# Antibody mutations against a KaiB domain-containing protein

The target, a KaiB domain-containing protein from Bacteroidota: MDDSSDSSSTAKHKFLLFVSGMSVKSGRAIENLRLICDKYLTGNYEIEIIDISRDKEQAVIHQIIAIPTLIKTHPIPERIILGDLSDKEKVLRILNIS

The starting antibody Fv (chains numbered sequentially, heavy prefixed H: and light L:, with target residues unprefixed): VH: QVQLQESGPGLVKPSETLSLTCTVSGFSVSRASWHWVRQAPGKGLEWLGVIDEDGRTTYNTPFTSRLTISVDTSKNQFSLKLSSVTAADTAVYYCARERFSYFDHWGQGTLVTVSS VL: EIVLTQSPDFQSVTPKEKVTITCRASQSVSWKLHWYQQKPDQSPKLLIKHALFLVSGIPSRFSGSGSGTDFTLTINSLEAEDAATYYCQQGYDKRTTFGQGTKLEIK

Co-folded model of the target and the binder:
């Protein structure tokens, strides 16, 4: 459900990216996600970045055990990728982005 | 469709208490952090404070002694009280929703003038 | 207290030109730096969240870059409707702050 909140559009792809502060892997994950979204999903994506060092409740709710972790919540089915998203070909395949 | 609307008196006398309410529709007030931000005429945005999902408040330092933010879950509202106002408190007052460190929804703003 | 300093305070710009606005934080705010547009007599409107990510529905001529202490909002090929005041906001600290604003006028 779009929580009635974030946009006037029905963005097709929605992501949660769990990071911890400014770690090297967290920074790589954020930048790699931006590059993928800008290149392949321009204008049709939403991303929330959750820093577990400051929002422990979200880590518990989503059972996050490794950092960084990307969760694609939409389109269904949900997909989860661990790591810094550096293998872009693998990321695109898992997320079913062409 | 989340909507926020400020309401309250537009004119407040010096030394009295400014009281505003933000009515939230389309979203539960208990599921986000709620902020007050103001803007004096011709000036920039000034953050006043927040009430979080647990009812905890944090206030901008200059306002700590004068500001109270509260929530009424039965009416789906949150409120601002700013005591001992002066002409310097004349501003447009905005309520805003925050869930992930940014303000994704804002009220239209209400001008409050402090004048004799 | 985390201070955000924008540059420039004001800029008059010809349509179709590229515009760059900077925001510098007095300490690292990680990637929790967000950009807003405010037109006269309107509420602020979120443009870019988490330094880098364009909000759905915002034109692709807007983009953001940076992390830590140095951030940039870029408008590629400015349009007349982009005349507004732009603010950065950090959400790293619970006591969130705004930059002082950058006013863009279209020639």
């Amino acid at each position: 459900m779009d929580d009635s909140s974030d946009s006037s559009s029905t963005a097709k792809h929605k992501f949660l990216l769990f990071v911890s502060g400014m770690s090297v892997k967290s920074g790589r994950a954020i930048e790699n996600l931006r590059l993928i979204c800008d290149k392949y999903l321009t204008g049709n994506y939403e991303i929330e970045i959750i820093d577990i060092s400051r929002d422990k409740e979200q880590a518990v709710i989503h059972q996050i055990i490794a950092i960084p972790t990307l969760i694609k919540t939409h389109p269904i089915p949900e997909r989860i990728i661990l790591g810094d998203l550096s293998d872009k070909e693998k990321v695109l395949r898992i997320l079913n982005i062409s | 469709q989340v909507q926020l609307q400020e309401s309250g008196p537009g004119l407040v006398k010096p030394s009295e208490t400014l009281s505003l309410t933000c009515t939230v529709s389309g979203f539960s007030v208990s599921r986000a952090s709620w902020h007050w931000v103001r803007q004096a005429p011709g000036k920039g945005l000034e953050w006043l404070g927040v009430i979080d999902e647990d009812g905890r408040t944090t206030y901008n330092t200059p306002f700590t002694s004068r500001l109270t933010i509260s929530v009424d879950t039965s009416k789906n509202q949150f409120s601002l009280k700013l005591s001992s106002v002066t002409a310097a408190d004349t501003a447009v007052y905005y309520c805003a929703r925050e869930r992930f460190s940014y303000f994704d929804h804002w009220g239209q703003g209400t001008l409050v003038t402090v004048s004799s | 207290e985390i201070v955000l300093t924008q540059s420039p305070d004001f800029q008059s710009v010809t349509p179709k030109e590229k515009v760059t606005i900077t925001c510098r934080a007095s300490q690292s705010v990680s990637w929790k730096l967000h950009w807003y547009q405010q037109k006269p007599d309107q509420s602020p409107k979120l443009l870019i969240k988490h330094a880098l990510f364009l909000v759905s529905g915002i034109p692709s001529r807007f983009s953001g870059s940076g992390s830590g202490t140095d951030f940039t909002l870029t408008i590629n090929s400015l349009e007349a409707e982009d005349a507004a005041t732009y603010y950065c906001q950090q959400g790293y600290d619970k006591r969130t702050t705004f930059g002082q604003g950058t006013k863009l006028e279209i020639k």

Every structure and binding outcome here is a computed prediction, not a measurement.

## 1. H:G26A + L:K49I

This pair is predicted to diminish binding. Framework residue L:K49 forms a salt bridge with E48 and a hydrogen bond to the I47 backbone. Isoleucine's side chain can make neither, and the pose shifts. Since H:26 has no stable target contact, losing lysine is the likelier cause.

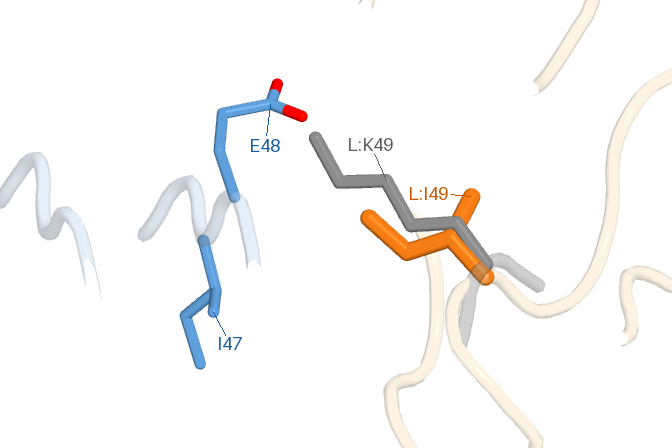
L:K49I beside I47 and E48, with the old side chain gray, the new one orange and target residues blue. In every panel, a dashed line is a polar contact in that particular model; the text follows the consensus of the predictions, so the two can differ.

## 2. L:S30Y + L:F53T + L:Y92K

Predicted binding is much weaker. In the template, the best design so far, L:S30 rests against M22, L:Y92 against R54, and L:F53 against I30, R34, I47 and I49. Threonine probably covers that last, largely hydrophobic patch poorly, but the variant's pose is uncertain and any of the three mutations could contribute.

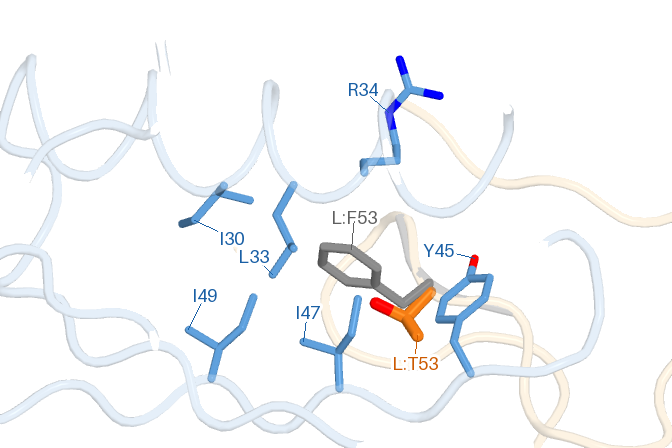
L:F53T laid onto the template's pose, near I30, R34, I47 and I49.

## 3. L:S30I + L:W31K + L:F53L

These mutations are predicted to diminish binding sharply. Two aromatics disappear: L:W31, which lies against M22 and I30, and L:F53. No reliable pose emerges, plausibly because lysine and leucine cannot replace those broad rings.

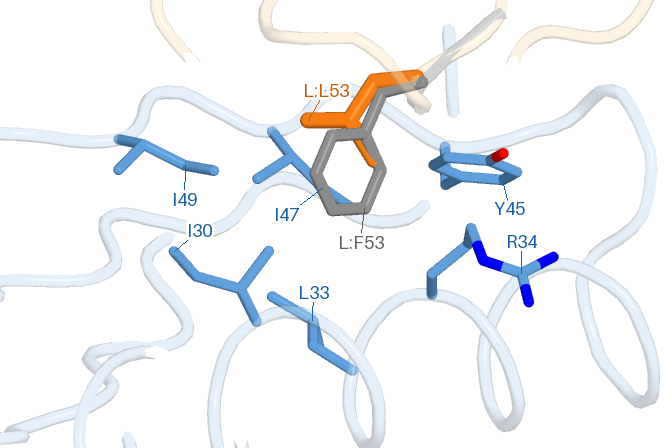
L:F53L superimposed on the template's pose, near I30, R34, I47 and I49.

## 4. L:L54W

Predicted binding is essentially unchanged, and the template stays. In CDR-L2, leucine only grazes Y45, while tryptophan reaches G43. This position seems peripheral, with room for bulk but little reward for it.

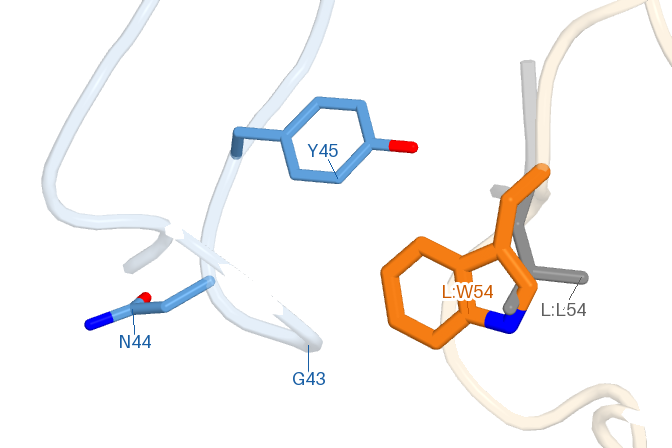
L:L54W beside G43, N44 and Y45.

## 5. L:L52F

With L:L52F, predicted binding is weaker. This CDR-L2 leucine sits against R34, whereas the variant cannot be placed with confidence. A rigid ring may fit less well there than a smaller, branched side chain.

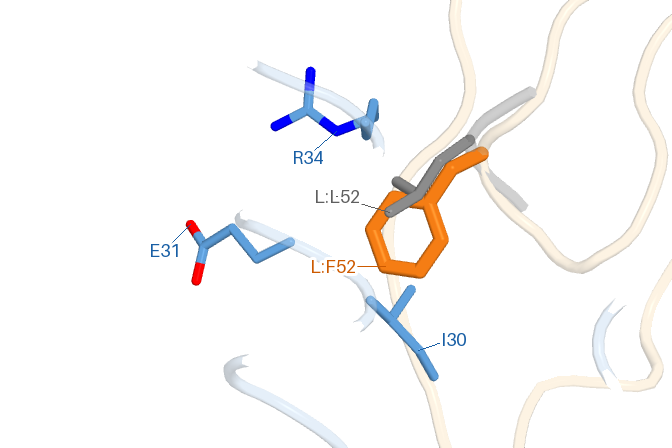
L:L52F near I30, E31 and R34.

## 6. L:S30I + L:W31Y

Predicted binding becomes far weaker. Both original CDR-L1 residues touch M22, and the new pose is unreliable. Tyrosine may be too small to replace tryptophan, or isoleucine may crowd M22; the pair does not separate these explanations.

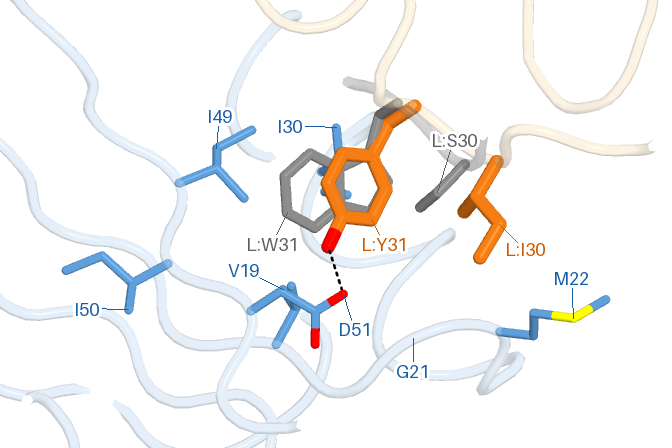
L:S30I + L:W31Y with target residues including M22 and I30.

## 7. L:L52W + L:Y92Q

This combination is predicted to diminish binding greatly. It replaces the residues lying against R34 and R54 and yields no trustworthy pose. Given variant 5, extra bulk at L:52 is a reasonable suspect.

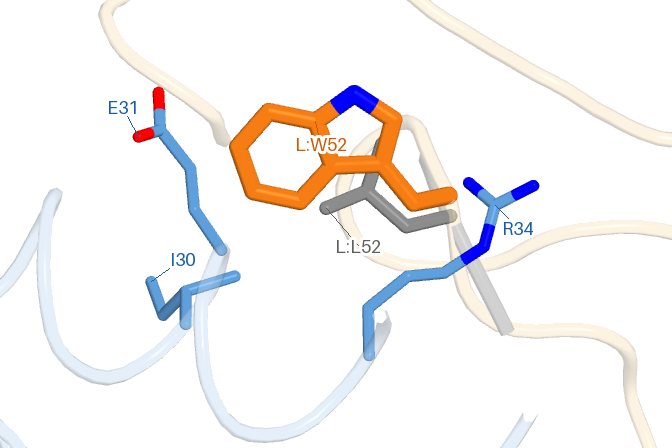
L:L52W near I30, E31 and R34.

## 8. L:K49H

Predicted binding is weaker. Histidine keeps the hydrogen bond to the I47 backbone but loses the E48 salt bridge, and H:Y102 stops packing against E48. Histidine is mostly neutral, so this result, like variant 1, suggests that positive charge matters here.

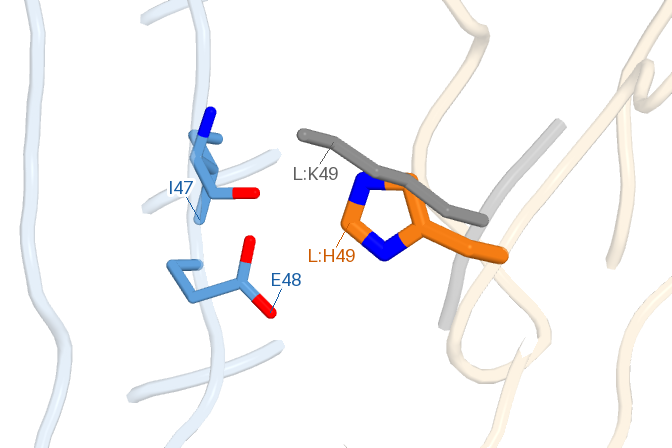
L:K49H beside I47 and E48.

## 9. L:Y92N

This mutation leaves predicted binding about level and is not kept. The CDR-L3 tyrosine's packing and backbone hydrogen bond with R54 vanish. In the shifted pose, the L:G91 backbone bonds to R54 and L:K32 forms a salt bridge with D51, which may compensate.

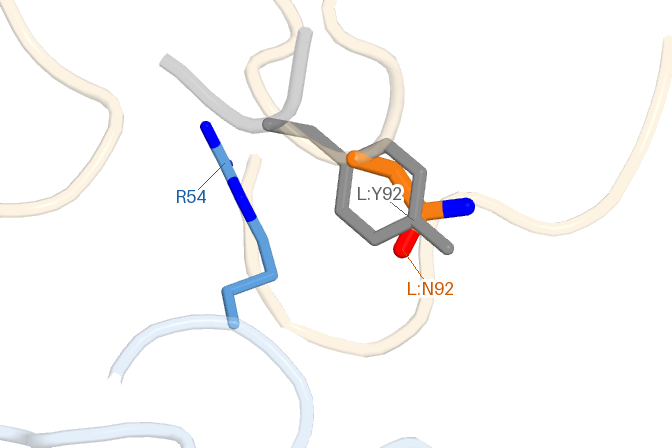
L:Y92N beside R54.

## 10. H:G26E + H:Y102F + L:Y92F

Predicted binding is much weaker. In the template, H:Y102 of CDR-H3 hydrogen-bonds to E48, and phenylalanine lacks the hydroxyl for this. That loss could matter, but with an uncertain pose and two other mutations, the cause remains open.

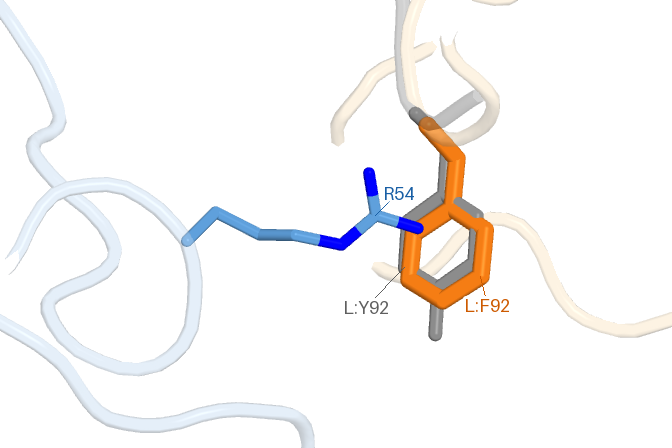
L:Y92F beside R54.

## 11. L:W31K

Alone, L:W31K is predicted to diminish binding severely. A flexible, charged chain replaces the ring covering M22 and I30, and no dependable pose remains. This patch appears to need a large nonpolar partner, and the mutation could suffice to explain variant 3.

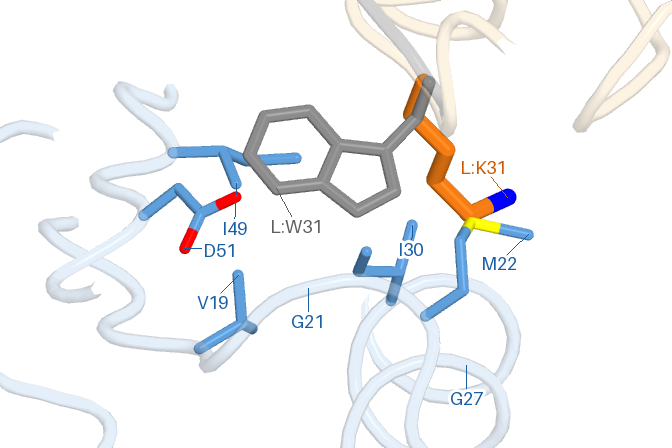
L:W31K laid onto the template's pose, near M22, G27 and I30.

## 12. H:F100Y

This mutation is predicted to boost binding, and the variant becomes the template. In CDR-H3, phenylalanine lies against E48 and I50, while tyrosine keeps the E48 contact. A hydroxyl may suit these partly polar surroundings, but the contacts do not explain the gain.

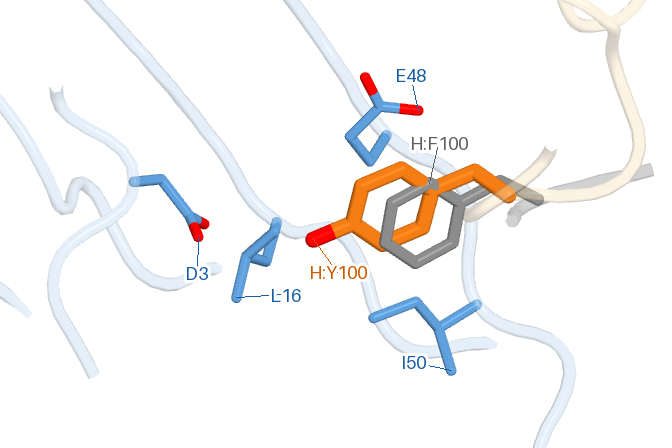
H:F100Y among D3, L16, E48 and I50.

## 13. H:S101G + L:S30G + L:V55A

Predicted binding hardly changes, so the template stays. Glycine at L:30 only brushes M22, and the other two positions make no lasting contact. As the pose shifts, L:W31 gains V19 and I49 but loses G27, among other exchanges that seem to cancel.

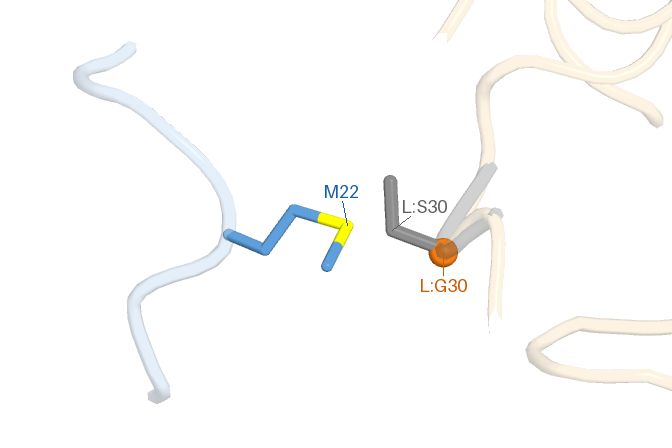
L:S30G beside M22, with the template laid onto the variant's pose.

## 14. L:L52F

On the current template, L:L52F makes predicted binding far weaker. Phenylalanine touches I30 as well as R34, while L:K32 trades its hydrogen bond to the I49 backbone for packing against D51. The ring may disturb neighboring interactions: added contact need not mean a better fit.

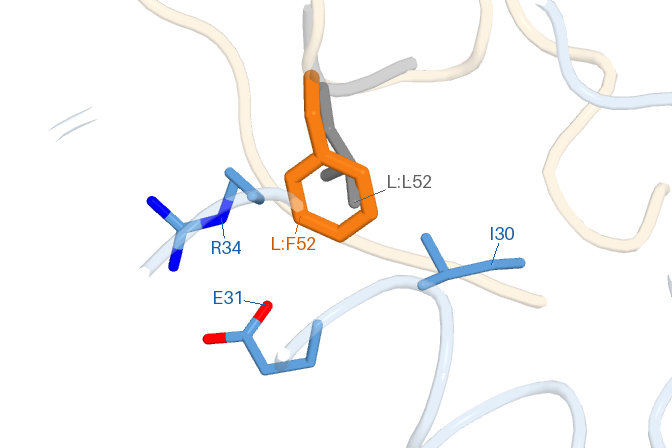
L:L52F with I30, E31 and R34.

## 15. H:D54S + H:Y102H + L:V55A

Predicted binding is stronger, and all three mutations enter the template. Histidine keeps tyrosine's hydrogen bond to E48 but no longer packs against it, whereas L:K49 now does. The smaller ring may ease the fit, although H:D54S and L:V55A, both without stable target contacts, could act indirectly.

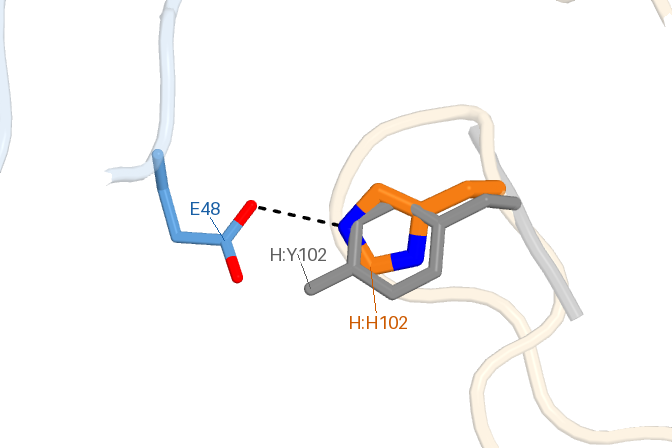
H:Y102H beside E48.

## 16. H:Y100F + H:H102Y + L:A55V

These reversions are predicted to diminish binding greatly. In the template, H:Y100 touches M1, L16, E48 and I50; phenylalanine retains only E48 and I50. L:K49 and L:H50 also lose their packing against E48. Since H:D54S remains, it evidently cannot sustain the gains alone.

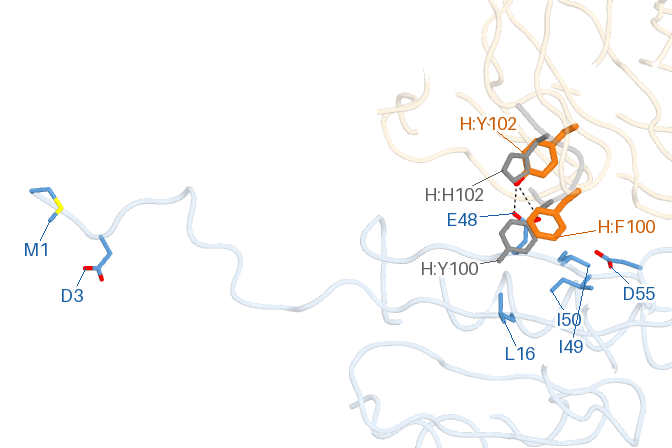
H:Y100F + H:H102Y with target residues including M1, L16, E48 and I50.

## 17. H:D52G + L:Y92Q

This pair is predicted to boost binding and is carried forward. Glutamine only skims R54, but H:E98 now forms a salt bridge with that arginine, and H:Y100 reaches Q58. Removing tyrosine may free R54 for a charged partner. However, L:Y92N was neutral, and H:D52G in CDR-H2 may contribute despite having no stable target contact.

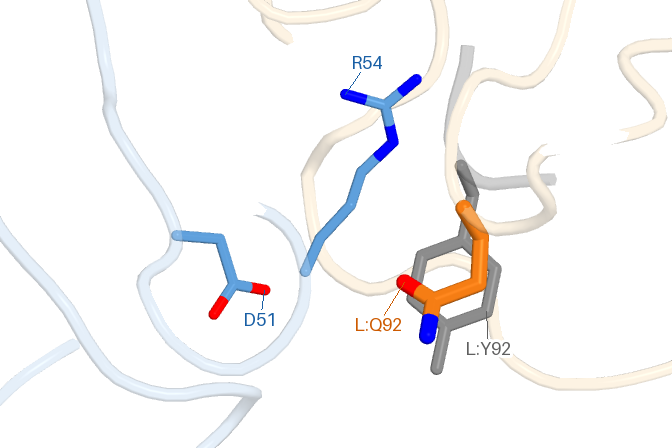
L:Y92Q near D51 and R54.

## What the target wants from a binder

Variant 17 is the best overall, with predicted binding far stronger than at the start. It carries H:D52G + H:D54S + H:F100Y + H:Y102H + L:V55A + L:Y92Q.

Its sequence: VH: QVQLQESGPGLVKPSETLSLTCTVSGFSVSRASWHWVRQAPGKGLEWLGVIGESGRTTYNTPFTSRLTISVDTSKNQFSLKLSSVTAADTAVYYCARERYSHFDHWGQGTLVTVSS VL: EIVLTQSPDFQSVTPKEKVTITCRASQSVSWKLHWYQQKPDQSPKLLIKHALFLASGIPSRFSGSGSGTDFTLTINSLEAEDAATYYCQQGQDKRTTFGQGTKLEIK

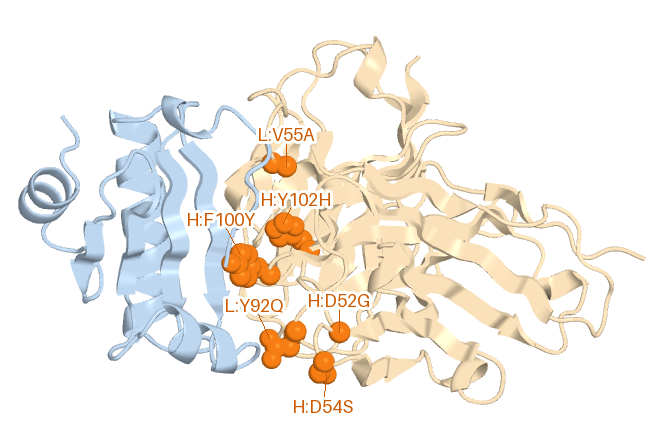
The final complex, with the target pale blue, the binder pale orange and side chains that differ from the start as orange spheres.

The predictions favor large aromatics over the target's hydrophobic surface: tryptophan at L:31 against M22, G27 and I30, and phenylalanine at L:53 against I30, R34, I47 and I49. Beside them, L:52 fares best as leucine against R34.

Around the strand residue E48, they favor positive charges and hydrogen-bond donors. In the confidently modelled final interface, L:K49 pairs with E46 and E48, H:R99 also pairs with E48, and H:H102 and L:H50 hydrogen-bond to it. Tyrosine at H:100, the only gain isolated by a single mutation, covers E48, I50 and Q58. Further along, L:K32 pairs with D51 and H:E98 with R54, where L:92 need not be aromatic.

The predictions argue against aromatic bulk at L:52, lysine at L:31 and loss of charge at L:49. Shrinking L:F53 or removing the side-chain donor at H:102 also looks unfavorable, though that evidence comes only from combined mutations.